Nanobody variants against a CdiI immunity protein

The target was a CdiI immunity protein domain-containing protein from Enterobacterales.

Target sequence: MKTNYCILGNNYHIENVENIYDEISALDFNKTELEEVTRLDEDLFQLALNDGVVVDIGWYPSFEEGGEFIIQMIQNSDWDHPIIKISSGWDKNELIEKLNIVLEQLPFCLKS

Starting nanobody, numbered sequentially along the chain: EVQLLESGGGEVQPGGSLRLSCAASGFTFSDYKMSWYRQAPGKQREWVSTINTSGAPKYAESVKGRFTISRDNAKNTLYLQMSSLRAEDTAVYYCAAILSKRALRRLSFYDNPKYWGQGTLVTVKP

Folding the sequences together gives this model.
């Protein structure tokens, strides 16, 4: 079972991962929001655990400059009541910092 | 059975307009990102436009300002309003559906399945 993941250039040890979708690590943060705008969808990142926990990242409003990343922790597909919902601007270091805040809430996640 | 059935193609003069429709069945339409692709004779299939599950659209540069994608989740139908048509828009137009990441967990797939329609021909007369 895979437990090591590279996300936004950082290595993580994460147990009990059911599925991962990662289009956010391919973004070029040296470009402007407008230059990357056709990639800035609500479907950027999803880490799904076996216990029904999901960590999700999307850009809102989708396909528009001036938006933001929304990082959410969801339990049992309850998108209307996220456990955590925080935002990040167009900055790789801020996004990594905000993602780490959320990942630290997982019981079996260690940043390496 | 999944079906995507395009309609609305035909012949049109340069500068004219057409509205394409894609009727979907066999899946939960609101869970899918919907796209239009086109294939001109002798060319590779090319992406035209996508609309995500929240209704936000994006377009290929060649069609921006001339084409408008929309969806009606109550009718399970995708639309493409084409205006200011040019000879280079002549192609078979295809509807495509790809499952959103919110639904991937329910299907237990590692790859996201993509469904295609059979196509509808648009001919812009020279």
């Amino acid at each position: 079972m895979k437990t090591n993941y590279c996300i936004l250039g950082n290595n993580y040890h994460i147990e009990n991962v059911e599925n991962i979708y990662d289009e956010i690590s391919a973004l070029d943060f040296n470009k402007t929001e407008l230059e990357e705008v056709t990639r800035l969808d609500e479907d950027l990142f999803q880490l799904a655990l076996n216990d029904g926990v999901v960590v999700d990242i999307g850009w809102y409003p989708s396909f528009e400059e001036g938006g933001e990343f929304i990082i959410q922790m969801i339990q049992n597909s309850d998108w209307d009541h996220p456990i955590i919902k925080i935002s990040s601007g167009w900055d790789k270091n801020e996004l990594i910092e905000k993602l780490n805040i959320v990942l630290e809430q997982l019981p079996f996640c260690l940043k390496s | 059975e999944v079906q995507l059935l395009e309609s609305g193609g035909g012949e049109v003069q340069p500068g004219g307009s057409l509205r394409l429709s894609c009727a979907a069945s066999g899946f939960t339409f609101s869970d899918y990102k919907m796209s239009w692709y086109r294939q001109a004779p002798g060319k590779q299939r090319e992406w035209v436009s996508t609309i995500n599950t929240s209704g936000a659209p994006k377009y290929a540069e060649s069609v921006k300002g001339r084409f408008t994608i929309s969806r009606d989740n109550a009718k399970n139908t995708l639309y493409l309003q084409m205006s200011s048509l040019r000879a280079e828009d002549t192609a078979v137009y295809y509807c495509a559906a790809i499952l959103s990441k919110r639904a991937l967990r329910r299907l237990s797939f590692y790859d996201n399945p993509k469904y295609w329609g059979q196509g509808t021909l648009v001919t812009v007369k020279p």

All structures were modelled, so every effect on binding is a prediction rather than a measurement.

Trial 1. N52F in CDR2 and K101N in CDR3 greatly reduced predicted binding relative to the start. The nanobody's Asn52 had hydrogen-bonded to target Asp41 and Ser62, while its Lys101 lay against target Tyr21 and Asp43. A phenylalanine side chain cannot make those bonds, but the variant could not be placed reliably, leaving the cause uncertain.

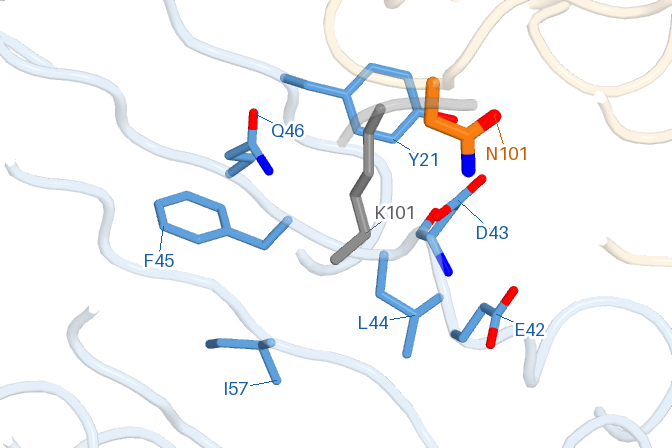
K101N overlaid on the earlier pose, with the old side chain gray, the new one orange, and target residues including Tyr21 and Asp43 blue. The close-ups each come from a single predicted structure, whose polar contacts are dashed; the discussion ignores those that don't recur across predictions.

Trial 2. With N52Y and the CDR3 mutation R105K, predicted binding was sharply reduced. The nanobody's Arg105 had formed a salt bridge with target Glu18 and a hydrogen bond to the target's Leu49 backbone. No dependable complex emerged; lysine's shorter reach or tyrosine's bulk could have been responsible.

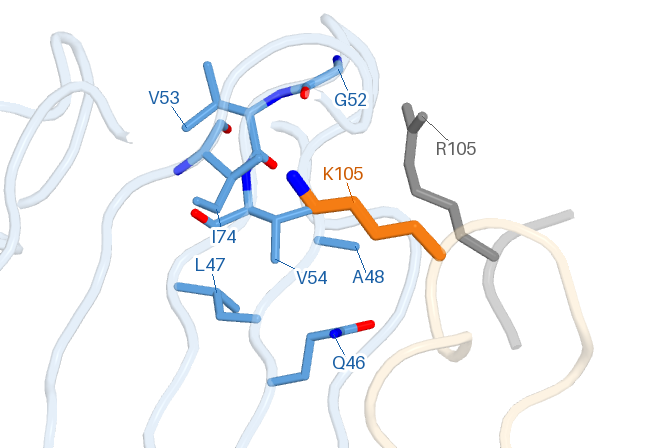
R105K on the earlier pose, near target Gln46, Ala48 and Val54.

Trial 3. K101L and F109L, both in CDR3, improved predicted binding, and this variant became the incumbent. The nanobody's Leu101 still met target Tyr21 and Asp43, adding contact with Gln46 and a backbone hydrogen bond to Asp43. Its Leu109 gave up a marginal contact with target Asn19. Leucine may suit the tyrosine ring better than lysine does, although neither mutation was tested alone.

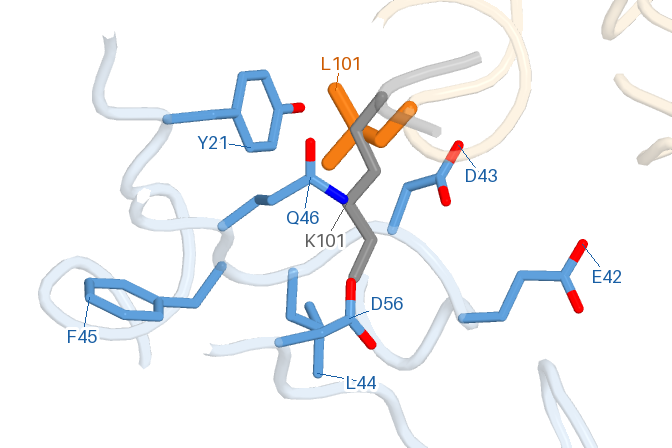
K101L beside target Tyr21, Asp43 and Gln46.

Trial 4. P57T in CDR2, together with L101F, was expected to reduce affinity. Nanobody position 57 only grazed target Phe63 with either side chain. The new Phe101 kept the backbone bond to target Asp43 but traded target Gln46 for Leu44, suggesting that the ring fitted differently from leucine.

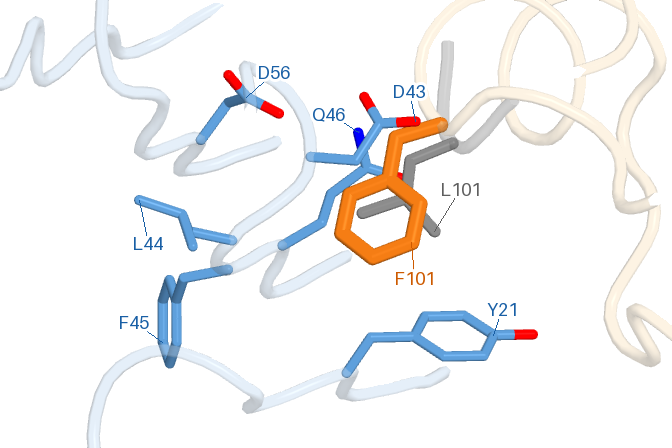
L101F among target Tyr21, Asp43, Leu44 and Gln46.

Trial 5. Combining L101Y and R102E in CDR3 greatly reduced predicted binding. The incumbent's Arg102 had hydrogen-bonded to target Tyr60 and rested against Trp79. Reversing its charge near an acidic surface was plausibly costly, though there was no trustworthy binding geometry to confirm this.

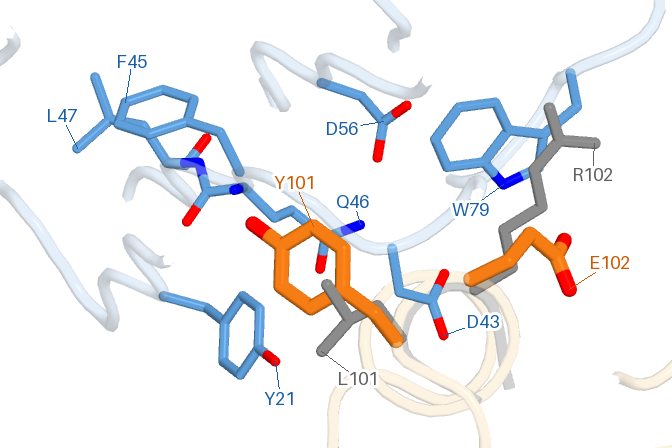
L101Y and R102E on the earlier pose, with target Tyr21, Asp43 and Trp79.

Trial 6. A56V in CDR2, paired with L101Y, was expected to reduce affinity severely. The nanobody's small Ala56 had nestled against target Ser62 and Phe63. Both mutations added bulk, so crowding might explain why the variant found no convincing placement.

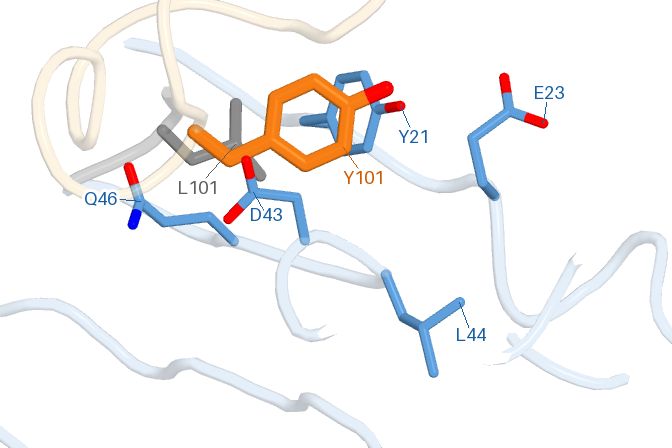
L101Y on the earlier pose, near target Tyr21, Asp43 and Gln46.

Trial 7. P57T and the CDR3 mutation S108G improved predicted binding, and both were carried forward. The nanobody's Thr57 merely brushed target Phe63, and its position 108 had no persistent contact before or after, so the contacts did not explain the gain. The presence of P57T here suggested that L101F was the liability in trial 4.

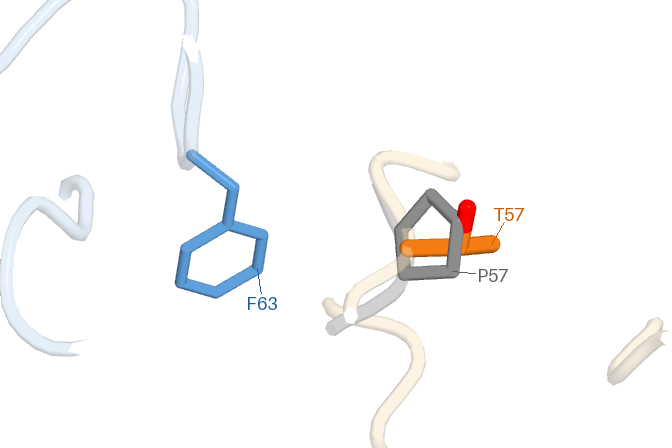
P57T beside target Phe63.

Trial 8. After K58G in CDR2 and S100M in CDR3, predicted binding was greatly reduced. The nanobody's Lys58 had hydrogen-bonded to the backbone of target Thr38 and leaned on Thr38 and Phe63; glycine retained only a faint touch on Phe63. Nanobody Asn52 and Ala56 also lost that ring, although Thr50 gained it. Since nanobody position 100 remained peripheral, loosened CDR2 packing seemed the likelier cause.

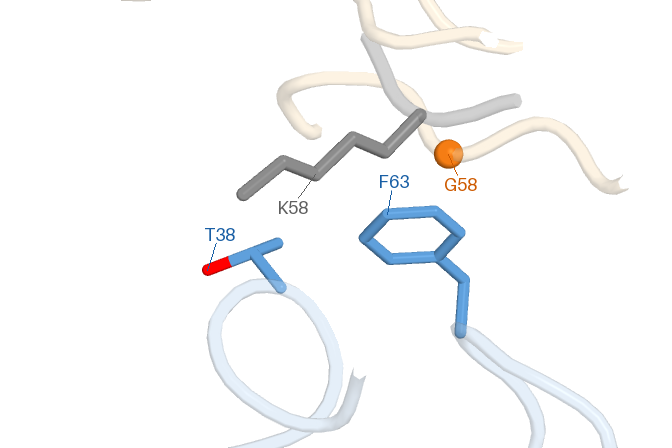
K58G with target Thr38 and Phe63.

Trial 9. A56F with R102L strongly reduced predicted binding. The nanobody adopted a different orientation, its Phe56 meeting target Asn19, Tyr21 and Ala48 instead of Ser62 and Phe63. Its Leu102 kept neither of arginine's contacts with target Tyr60 and Trp79. An oversized ring, the missing arginine, or both may have disfavored the earlier arrangement.

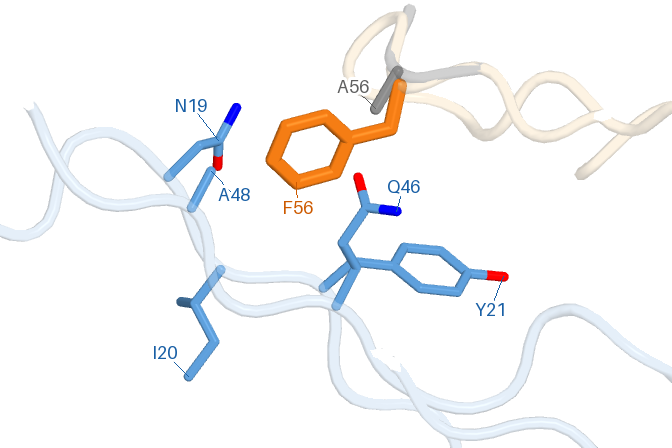
A56F near target Asn19, Tyr21 and Ala48, with the old nanobody overlaid on the new pose.

Trial 10. The adjacent mutations S100P and L101T were expected to reduce affinity greatly. No reliable complex was obtained. Proline might have distorted the backbone that bonded nanobody residue 101 to target Asp43, while threonine offered less nonpolar surface to target Tyr21.

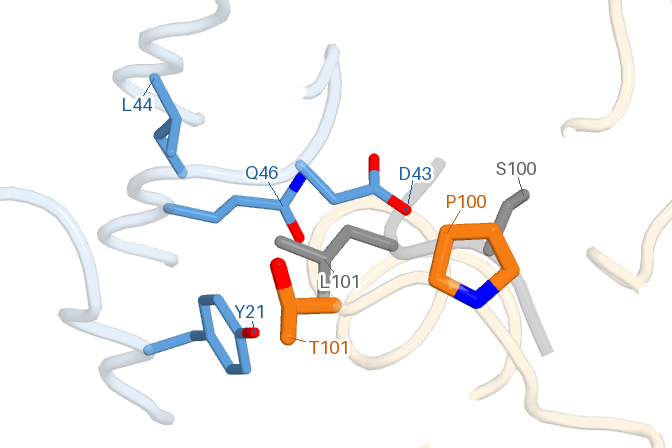
S100P and L101T on the earlier pose, near target Tyr21, Asp43 and Gln46.

Trial 11. K58Q and L101R left predicted binding far below the incumbent's. The mutations replaced side chains that had engaged target Thr38 and Phe63 in one patch and Tyr21, Asp43 and Gln46 in another. Arginine might seem a natural partner for Asp43, but the modelled complex was too uncertain to support such a pairing.

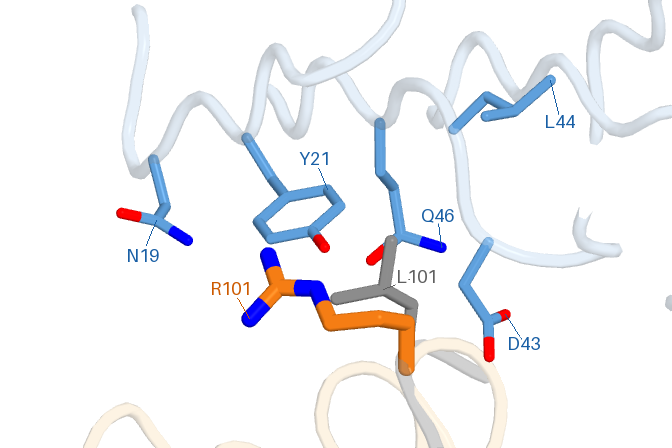
L101R with target Tyr21, Asp43 and Gln46.

Trial 12. L101V and R106K, both in CDR3, reduced predicted binding. The nanobody's Val101 retained leucine's partners and backbone bond, while its Lys106 lost a glancing contact with target Ser77. The shorter valine may have filled the site less well, but the contacts offered little explanation.

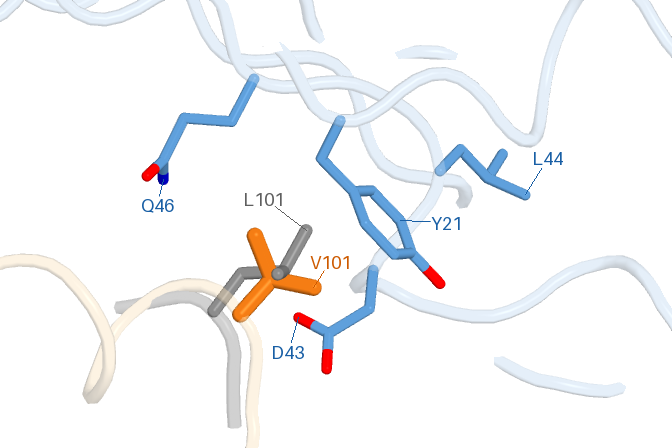
L101V beside target Tyr21, Asp43 and Gln46.

Trial 13. For L101R with R102M, a large reduction in affinity was predicted. As in trial 11, a nanobody carrying Arg101 could not be positioned with confidence. Methionine was also poorly equipped to replace the hydrogen bond from nanobody Arg102 to target Tyr60, so either mutation could have contributed.

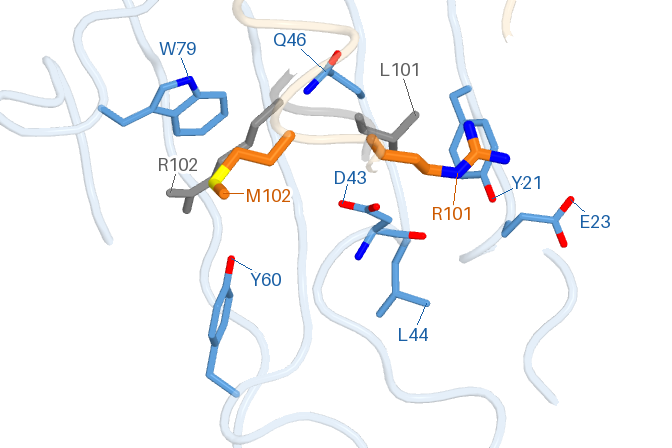
L101R and R102M on the earlier pose, with target Tyr21, Asp43, Tyr60 and Trp79.

Trial 14. T57V and R105F were expected to reduce affinity. The nanobody's Phe105 lay against target Asn19, Gln46 and Ala48 but lacked arginine's salt bridge to Glu18 and hydrogen bond to Gln46. Its Arg102 also lost the bond to target Tyr60, while its Tyr110 gained contact with target Asn19. With nanobody position 57 still marginal, the new packing apparently failed to repay the lost polar bonds.

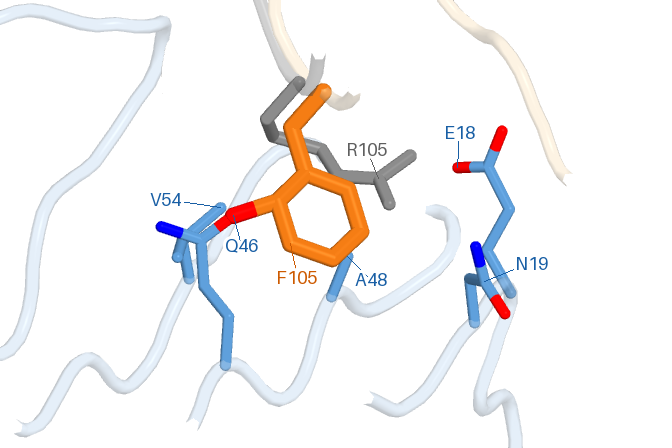
R105F among target Glu18, Asn19, Gln46 and Ala48.

Trial 15. S54H and K58A, both in CDR2, were expected to enhance affinity, and the variant became the incumbent. The nanobody's His54 hydrogen-bonded to target Glu42, as serine had. Its Ala58 lost the bond to target Thr38 but, unlike glycine in trial 8, preserved packing with Thr38 and Phe63. Nanobody Ala56 lost contact with target Ser62. A methyl group thus seemed sufficient at position 58, although the contacts did not account for the improvement.

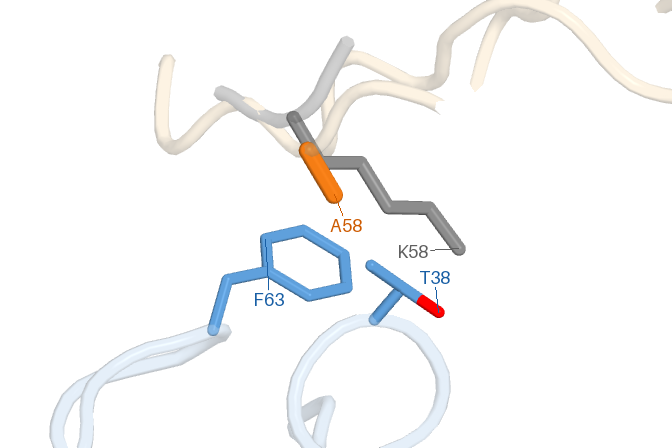
K58A with target Thr38 and Phe63.

Trial 16. A58W and R105L greatly reduced predicted binding, and no credible complex resulted. Tryptophan may have been too large beside target Thr38 and Phe63, and leucine could not reproduce arginine's polar bonds to target Glu18 and Gln46.

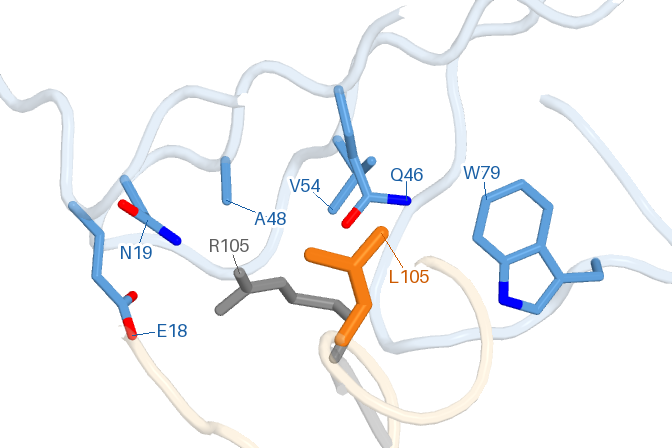
R105L on the earlier pose, near target Glu18, Gln46, Ala48 and Val54.

The best design overall came from trial 15. It carried S54H, P57T, K58A, K101L, S108G and F109L, had a confidently modelled interface, and showed greatly improved predicted binding over the start.

Final nanobody: EVQLLESGGGEVQPGGSLRLSCAASGFTFSDYKMSWYRQAPGKQREWVSTINTHGATAYAESVKGRFTISRDNAKNTLYLQMSSLRAEDTAVYYCAAILSLRALRRLGLYDNPKYWGQGTLVTVKP

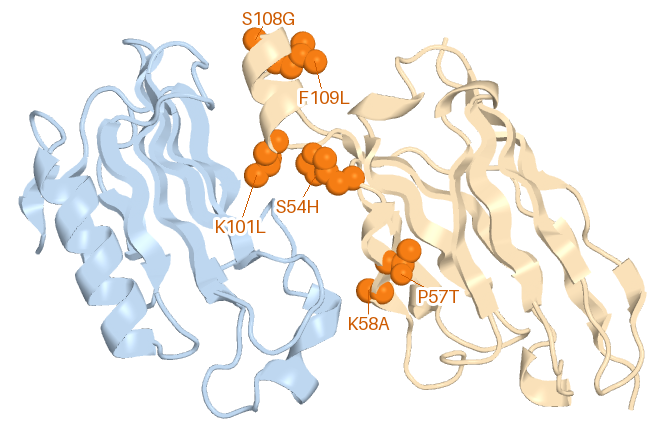
The final complex, with the target pale blue, the nanobody pale orange, and side chains that differ from the start as orange spheres.

Against this target, the predictions favor polar partners for its acidic loop: nanobody Lys33 and Asn52 for target Asp41, and a hydrogen-bonding residue such as His54 for target Glu42. They also favor compact CDR2 packing, with alanine at positions 56 and 58 against target Phe63, and framework Trp47 alongside target Thr38.

In CDR3, they favor the medium-sized, nonpolar Leu101 against target Tyr21, Asp43 and Gln46. The nanobody's Arg102 supplies a long side chain to lie on target Trp79, and its Arg105 combines polar bonds to target Glu18 and Gln46 with packing against Ala48 and Val54.

Because mutations came in pairs, these individual preferences remain inferences. Within that limit, the predictions argue against aromatic residues at nanobody positions 52, 56, 58 and 101, glycine at 58, shorter or charged replacements for Leu101, and giving up either Arg102 or Arg105.